Researcher: Which surface of the target does this nanobody cover? The target is a chitin-binding type-1 domain-containing protein from Pezizomycotina fungi.

Target sequence: MSTIPEIDVCGVNSNGNSCPGAGSGGYYYRCCSSAGHCGPKNAEQGNEMYCGAGCQPGYGLCDPDRPVPADPTTPPRISTDSTCGPIVNKRCPTGQCCSGSNFCGTGVDFCGAENWCQVNYGTCHK

Starting nanobody: QVQLVESGGGLVQVGGSLRLSCVVSGSTFSLGSVGWYRQAPGKRREMVADINSLGSPLYAGSVKGRFTISRDNAKKTSYLQMNNVKPEDTGVYYCRLEFRAFYWGQGTQVTVSS

Folding the sequences together gives this model.
């Protein structure tokens, strides 16, 4: 089941929490970085930050060379749980934006183009 | 609204030390990770260090062994201790909180002089 972790914590210092692996054959949120975050979370994040040096293999995958998968071709459904983006294939309700971390919200932190707002999954600011 | 304010920047001599602070307003600090990034003129902004909500640190190779990131959840503050600074450490330093979205501070200038 594809899920978006609300508290993004994994690894040896997190009581053994593992990264779930979601969407596109378990691509997103698959690697546990040395800082204990699951990623990459979207197409704008690079594999090296999460899957490269210091990646924790017992808590996810550590395969830095996987290519970013294409978004789903099925139209996204409207989110009812505040998750969004290509992993769950949900778009935000009217007036909300899908952040780079795959959550719906408002304001420049969710909607700003410089903050990786996902234009296909909500209404981003220009 | 989450707001981040960096402080502690300034002029420091090569080999010296400087401590940066990032104070975060809002209740989400303890749930999120805090990253420190830097940007030199004409270069891309790059990650320097990150610390997750449980206090586990990550460092860029260029600063490992010289910089230490920490956090104090009671004060909603992250610290970046910069030791043995080098000319290439010059730049604007930004903190970022990540929880559901990315929240950036406005930056503090660090200038390393010989």
């Amino acid at each position: 089941m594809s899920t978006i972790p609300e508290i993004d914590v994994c690894g040896v210092n997190s009581n053994g929490n593992s990264c779930p692996g979601a969407g596109s054959g378990g691509y997103y949120y698959r690697c546990c970085s040395s800082a204990g975050h699951c990623g990459p979370k979207n197409a704008e994040q690079g594999n090296e930050m999460y899957c490269g040096a210091g990646c924790q293999p017992g808590y996810g995958l550590c395969d830095p060379d996987r290519p970013v998968p294409a978004d789903p071709t099925t139209p996204p459904r409207i989110s009812t749980d505040s998750t969004c983006g290509p992993i769950v294939n949900k778009r935000c309700p009217t007036g909300q934006c899908c952040s780079g971390s795959n959550f719906c919200g408002t304001g420049v932190d969710f909607c700003g183009a410089e903050n990786w707002c996902q234009v296909n999954y909500g209404t981003c600011h220009k | 609204q989450v707001q981040l304010v960096e402080s502690g920047g300034g002029l420091v001599q090569v080999g010296g030390s400087l401590r940066l602070s990032c104070v975060v307003s809002g209740s989400t600090f303890s749930l999120g990770s805090v990253g420190w990034y830097r940007q030199a003129p004409g270069k891309r902004r790059e990650m320097v260090a990150d610390i997750n909500s449980l206090g586990s640190p990550l460092y860029a190779g260029s600063v490992k062994g010289r910089f230490t990131i920490s956090r104090d959840n009671a004060k909603k503050t992250s610290y970046l201790q910069m030791n043995n600074v080098k000319p290439e450490d010059t730049g604007v330093y930004y903190c970022r909180l990540e929880f559901r979205a990315f929240y950036w501070g406005q930056g503090t200038q660090v200038t390393v002089s010989s």

Modeller: It covers mostly loops, with short pieces of strand and helix. The binder's CDR1 and CDR2 lie around the target's V9, A35 and H37, while CDR3 reaches from the target's E6 to its D109, F110 and W116. Numbering is sequential along each chain, with no antibody scheme. All structures and effects on binding here are computed predictions, not measurements.

Researcher: What does L58M/A101Y do to the starting design?

Modeller: It is predicted to impair binding severely. The binder's L58 in CDR2 lay against the target's S34 and A35, and A101 in CDR3 against the target's D109 and F110. The mutant cannot be placed reliably. Tyrosine may be too bulky, but either substitution could be responsible.

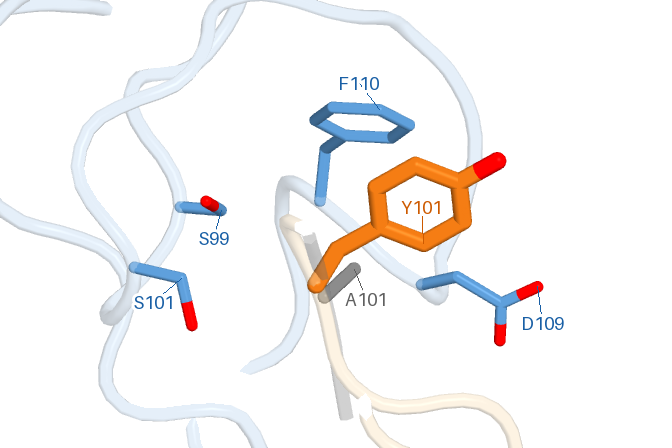
A101Y near the target's S99, S101, D109 and F110, with the old side chain gray, the new one orange and target residues blue. The close-ups each come from a single predicted structure, whose polar contacts are dashed; the description keeps to bonds found in a majority of the models.

Researcher: What about Y103A, in CDR3?

Modeller: The modelled interaction gets weaker. The tyrosine rested against the target's D109, which alanine hardly reaches. The binder's M47 picks up the target's A35, but its L54 and L58 lose contacts. The ring probably supplies surface that a methyl group cannot replace.

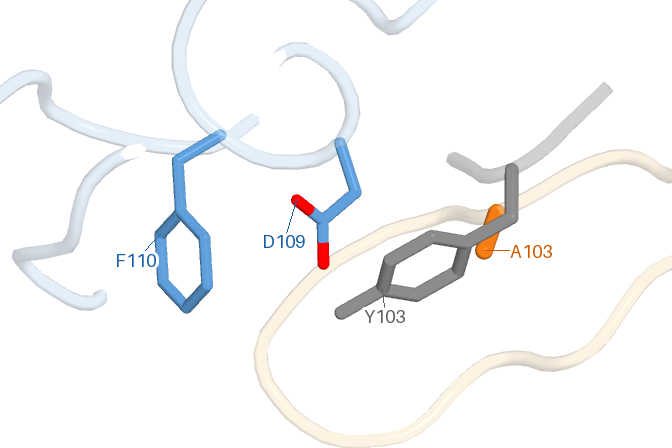
Y103A beside the target's D109 and F110.

Researcher: And L31R/D50E, in CDR1 and CDR2?

Modeller: This mutant is predicted to boost binding and becomes the running best. The binder's L31 only grazed the target's I7, whereas arginine forms a salt bridge with the target's E6. The binder's D50 lay against the target's A35. The longer glutamate hydrogen-bonds to the target's H37, Q45 and Y50 and pairs with its K41, despite the like-charged D8 nearby.

The pose shifts too: the binder's S33 trades the target's H37 for D8, and framework residues Y37 and R45 reach the target's Q45 and E44. Both new side chains find complementary partners, so neither gets sole credit.

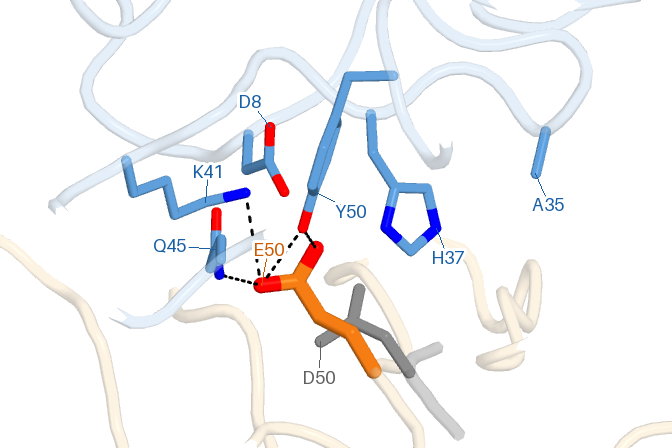
D50E among the target's D8, H37, K41, Q45 and Y50.

Researcher: With those carried forward, how does S33G/E98S fare?

Modeller: It is a much poorer predicted binder. The binder's S33 in CDR1 touched the target's D8, and E98 in CDR3 hydrogen-bonded to the target's Y29 and S101. Neither replacement keeps a consistent contact. Serine is probably too short to stand in for glutamate, and glycine may also loosen CDR1.

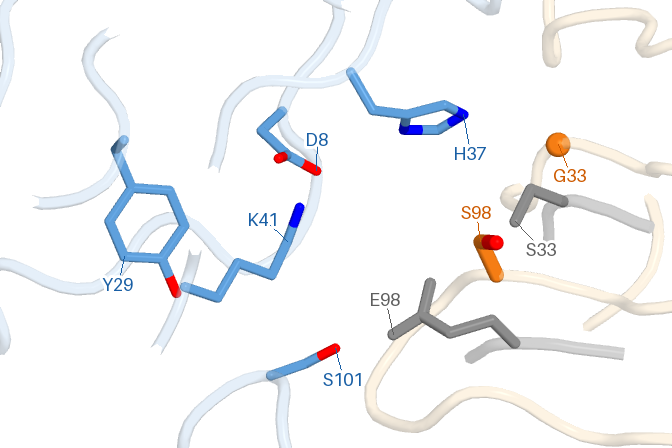
S33G/E98S with the target's D8, Y29, H37 and S101.

Researcher: What happens with P57A/Y59L, both in CDR2?

Modeller: The pair is expected to enhance affinity, so it joins the running best. Before and after, binder position 57 only brushes the target's A35 and H37, and position 59 the target's M49. The contacts do not explain the gain.

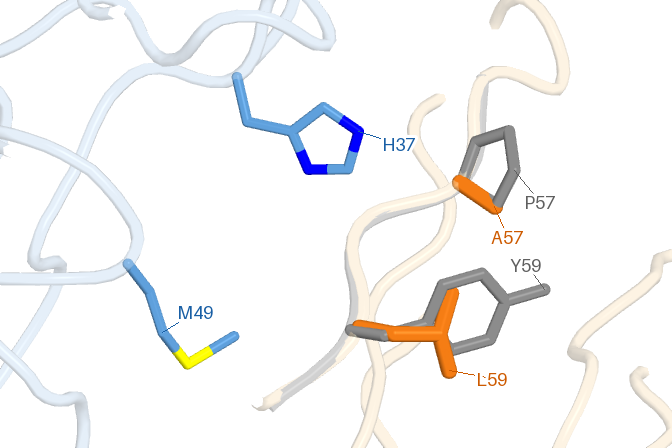
P57A/Y59L near the target's H37 and M49.

Researcher: How about S33G/R100M, in CDR1 and CDR3?

Modeller: The modelled interaction gets far weaker. Methionine keeps the binder's backbone hydrogen bond to the target's S99 and lies against the target's F103 and F110, but it cannot make arginine's salt bridge with the target's E6. Glycine also gives up most contact with the target's D8. Either loss could matter.

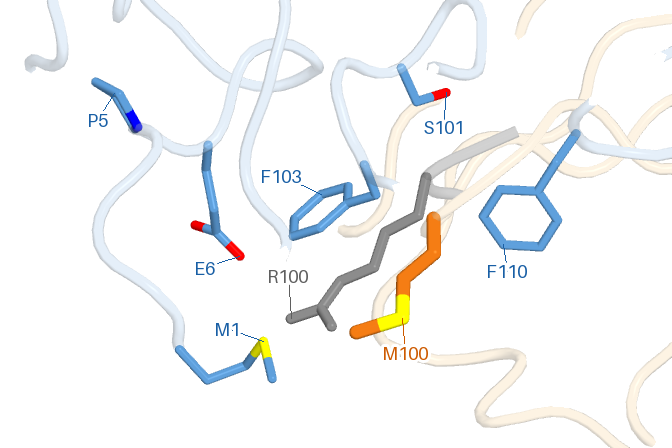
R100M with the target's E6, S101, F103 and F110.

Researcher: And S33R/F99Y, in the same two loops?

Modeller: That is predicted to diminish binding sharply. The binder's S33 and F99 sat against the target's D8 and E6, respectively, and the mutant has no dependable pose. Arginine beside an aspartate looks attractive, but there may be no room for it. The added tyrosine hydroxyl cannot be cleared of blame either.

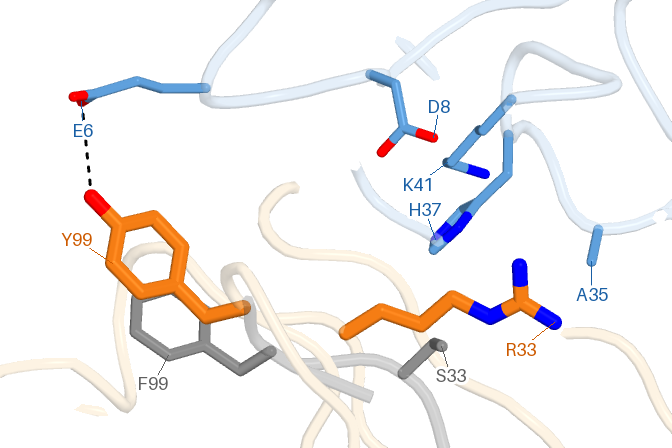
S33R/F99Y near the target's E6, D8 and H37.

Researcher: What does F99L/A101R do within CDR3?

Modeller: It is expected to reduce affinity greatly. Leucine fails to hold the phenylalanine's contact with the target's E6. Arginine lies against the target's F103, where alanine had met D109 and F110. The binder's E50, E98 and R100 each lose a hydrogen bond, which suggests that the pair unseats the loop and disturbs its surroundings.

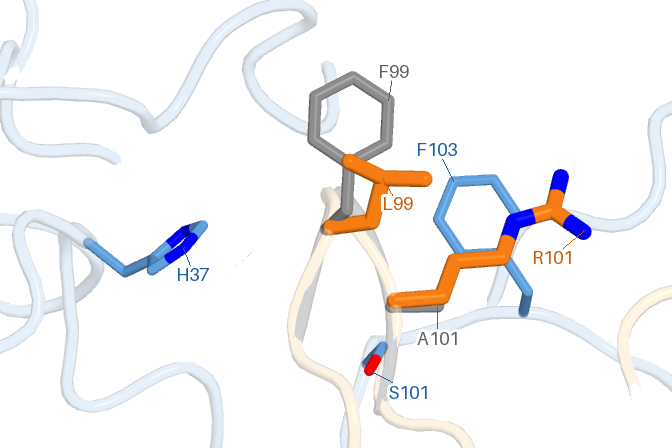
F99L/A101R with the target's H37, S101 and F103, the old binder laid onto the new pose.

Researcher: And lysine in place of that CDR3 tyrosine, Y103K?

Modeller: This is a poorer predicted binder than the running best. Lysine still touches the target's D109, but no salt bridge appears. The binder's R100 gains a backbone hydrogen bond to the target's S101, while its F102 loses one to the target's N115. Taken with the alanine result, this suggests that the ring helps position the loop.

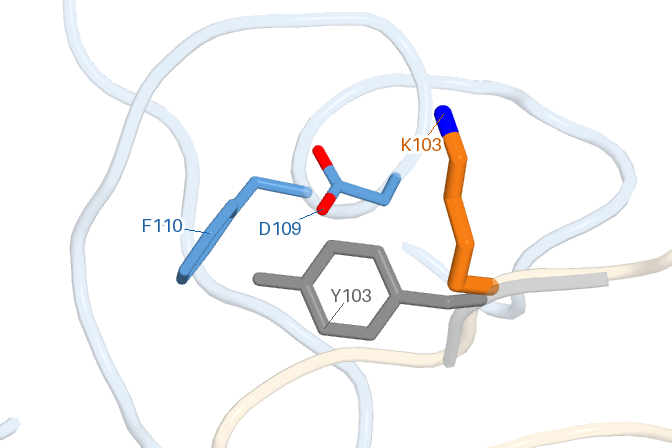
Y103K beside the target's D109 and F110.

Researcher: How does R31H/L58E compare?

Modeller: It is predicted to impair binding heavily. The binder's R31, only marginally touching the target's E6 in this model, becomes a histidine that skims the target's I4. The binder's L58 nestled among the target's S33, A35, H37, M49 and Y50. Glutamate hydrogen-bonds to that serine but otherwise keeps only H37 and M49. A charge probably suits this largely nonpolar patch badly, though the histidine may contribute.

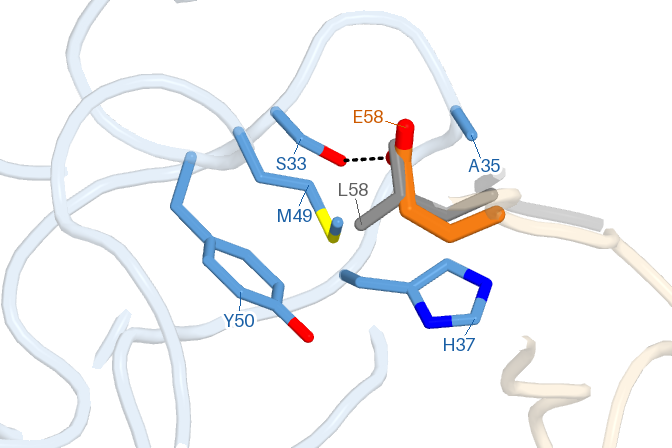
L58E among the target's S33, A35, H37, M49 and Y50.

Researcher: What about E50W alone?

Modeller: The modelled interaction becomes much weaker. Tryptophan lies along the target's A35, G36 and H37, hydrogen-bonding to H37 and the A35 backbone. However, glutamate's links to the target's K41, Q45 and Y50 vanish, the pose moves, and the binder's Y37 and R45 lose their partners. A bulky neutral ring apparently cannot replace that polar network.

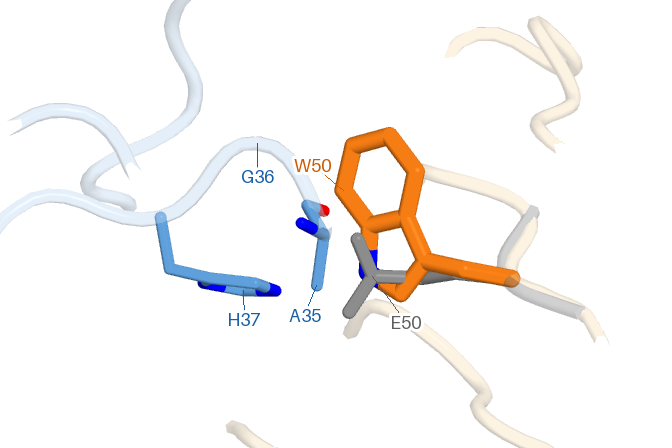
E50W with the target's A35, G36 and H37, the old binder laid onto the new pose.

Researcher: And A101K by itself?

Modeller: Affinity is expected to drop steeply. Alanine fitted against the target's D109 and F110, and with lysine no trustworthy pose emerges, even though the aspartate offers an opposite charge. This single substitution suggests a tight space, consistent with the tyrosine and arginine mutants here.

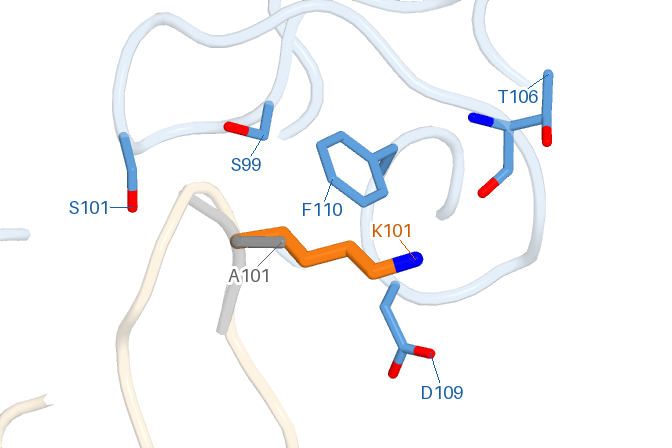
A101K near the target's T106, D109 and F110, the mutant laid onto the earlier design's pose.

Researcher: What comes of L58G/R100P?

Modeller: A far poorer predicted binder, whose placement is uncertain. Glycine removes the side chain that covered the patch around the target's M49. Proline removes the charge that paired with the target's E6 and restricts a backbone that bonded to the target's S99. Their effects cannot be separated.

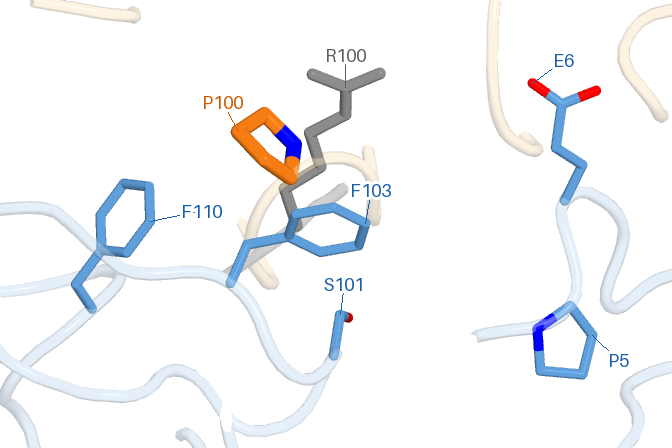
R100P near the target's E6, S101, F103 and F110.

Researcher: And E50D/I51Q, in CDR2?

Modeller: It is predicted to diminish binding markedly. Aspartate keeps a hydrogen bond to the target's H37 but loses its K41, Q45 and Y50. The charge is unchanged, so reach seems to matter. Binder position 51 scarcely meets the target's H37 either way, although replacing isoleucine with polar glutamine could disturb the nanobody's own fold.

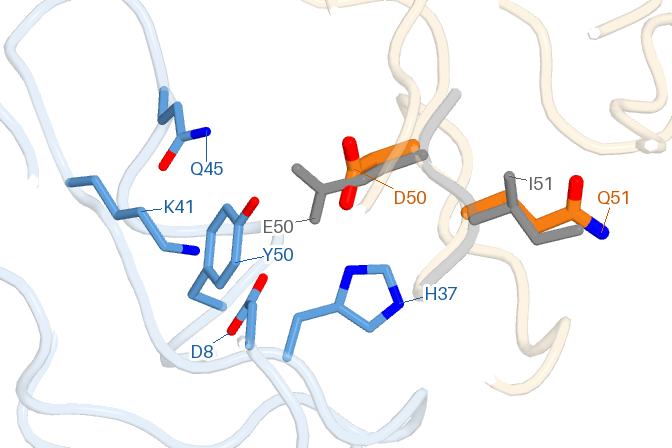
E50D/I51Q with the target's H37, K41, Q45 and Y50.

Researcher: What does L54V do in that loop?

Modeller: It is predicted to improve binding, and it enters the running best. Leucine and valine both rest against the target's V9, so the contacts offer no clear reason. The shorter branched side chain may simply fit that nonpolar neighbour more neatly.

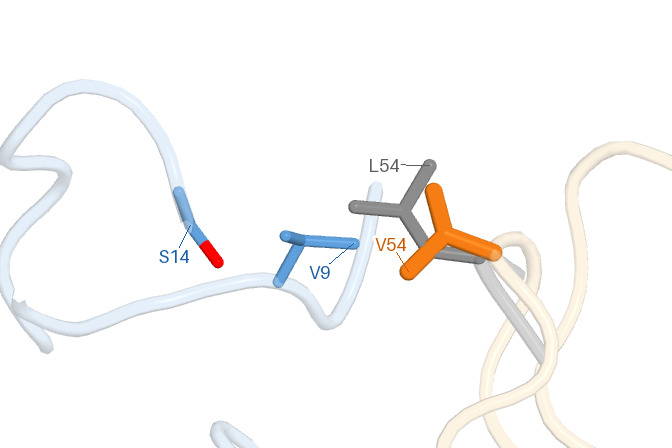
L54V beside the target's V9 and S14.

Researcher: How does the charge reversal R100E fare?

Modeller: It is expected to reduce affinity drastically. Arginine paired with the target's E6, bonded through its backbone to the target's S99, and lay across the target's F103 and F110. Glutamate merely grazes the target's S101, and the binder's E98 and F99 lose contacts too. Repulsion from the target's E6 is plausible, and every mutant at this position has lacked the positive charge.

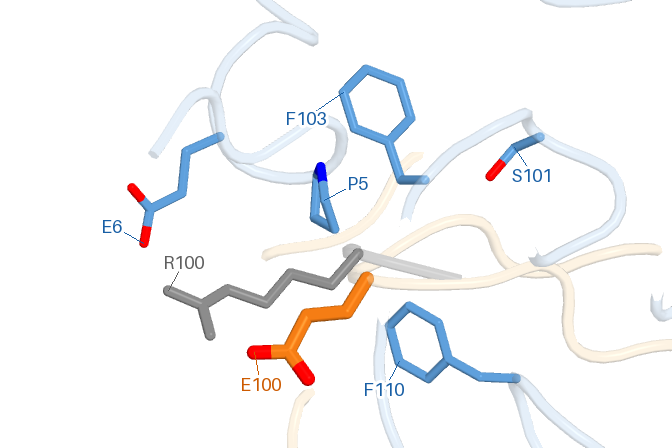
R100E with the target's E6, S101, F103 and F110.

Researcher: And A57Y/F102I?

Modeller: The modelled interaction weakens substantially. Binder position 57 stays peripheral, just brushing the target's A35. At position 102 in CDR3, isoleucine keeps the target's G100 and W116 but loses phenylalanine's contact with the target's K41 and the backbone hydrogen bond to its N115. The ring probably fills this site better, though the tyrosine could share responsibility, since nearby binder residues S56 and A60 also lose contacts.

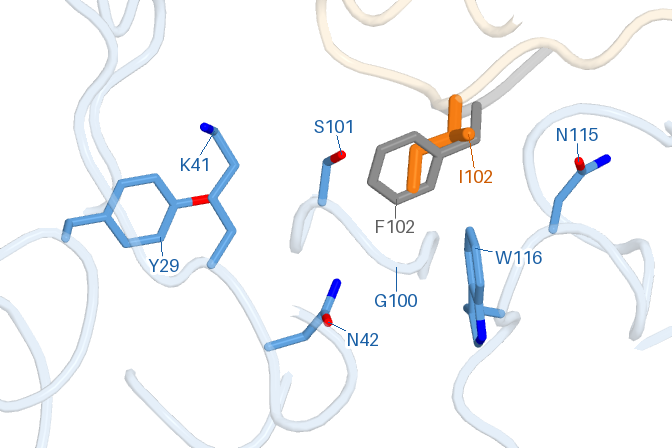
F102I among the target's K41, G100, N115 and W116.

Researcher: Which design comes out best overall?

Modeller: The one carrying L31R/D50E/L54V/P57A/Y59L. It is a far better predicted binder than the start, with a confidently modelled interface.

Final nanobody: QVQLVESGGGLVQVGGSLRLSCVVSGSTFSRGSVGWYRQAPGKRREMVAEINSVGSALLAGSVKGRFTISRDNAKKTSYLQMNNVKPEDTGVYYCRLEFRAFYWGQGTQVTVSS

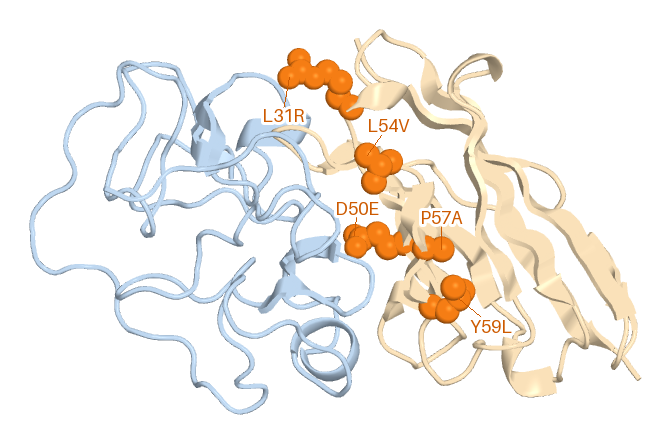
The whole final complex, with the target pale blue, the binder pale orange and side chains that differ from the start as orange spheres.

Researcher: So what does this target want from a binder?

Modeller: The predictions favor glutamate at binder position 50, reaching the target's H37, K41, Q45 and Y50, and arginine at 100, pairing with the target's E6 beside its F103 and F110. They also favor a small residue at binder position 101, tyrosine at 103 against the target's D109, and valine at 54 against its V9.

With less certainty, because they changed only in pairs, they support the binder's R31 near the target's E6, L58 on the patch around its M49, and F102 against its W116. The same caution applies to keeping the binder's S33, E98 and F99, and to the peripheral A57 and L59.

They argue against bulk at binder positions 50 and 101, an acid at 100, and adding lysine merely because the target's D109 is close. A charged side chain seems to help only where it has the room and reach to meet its partner.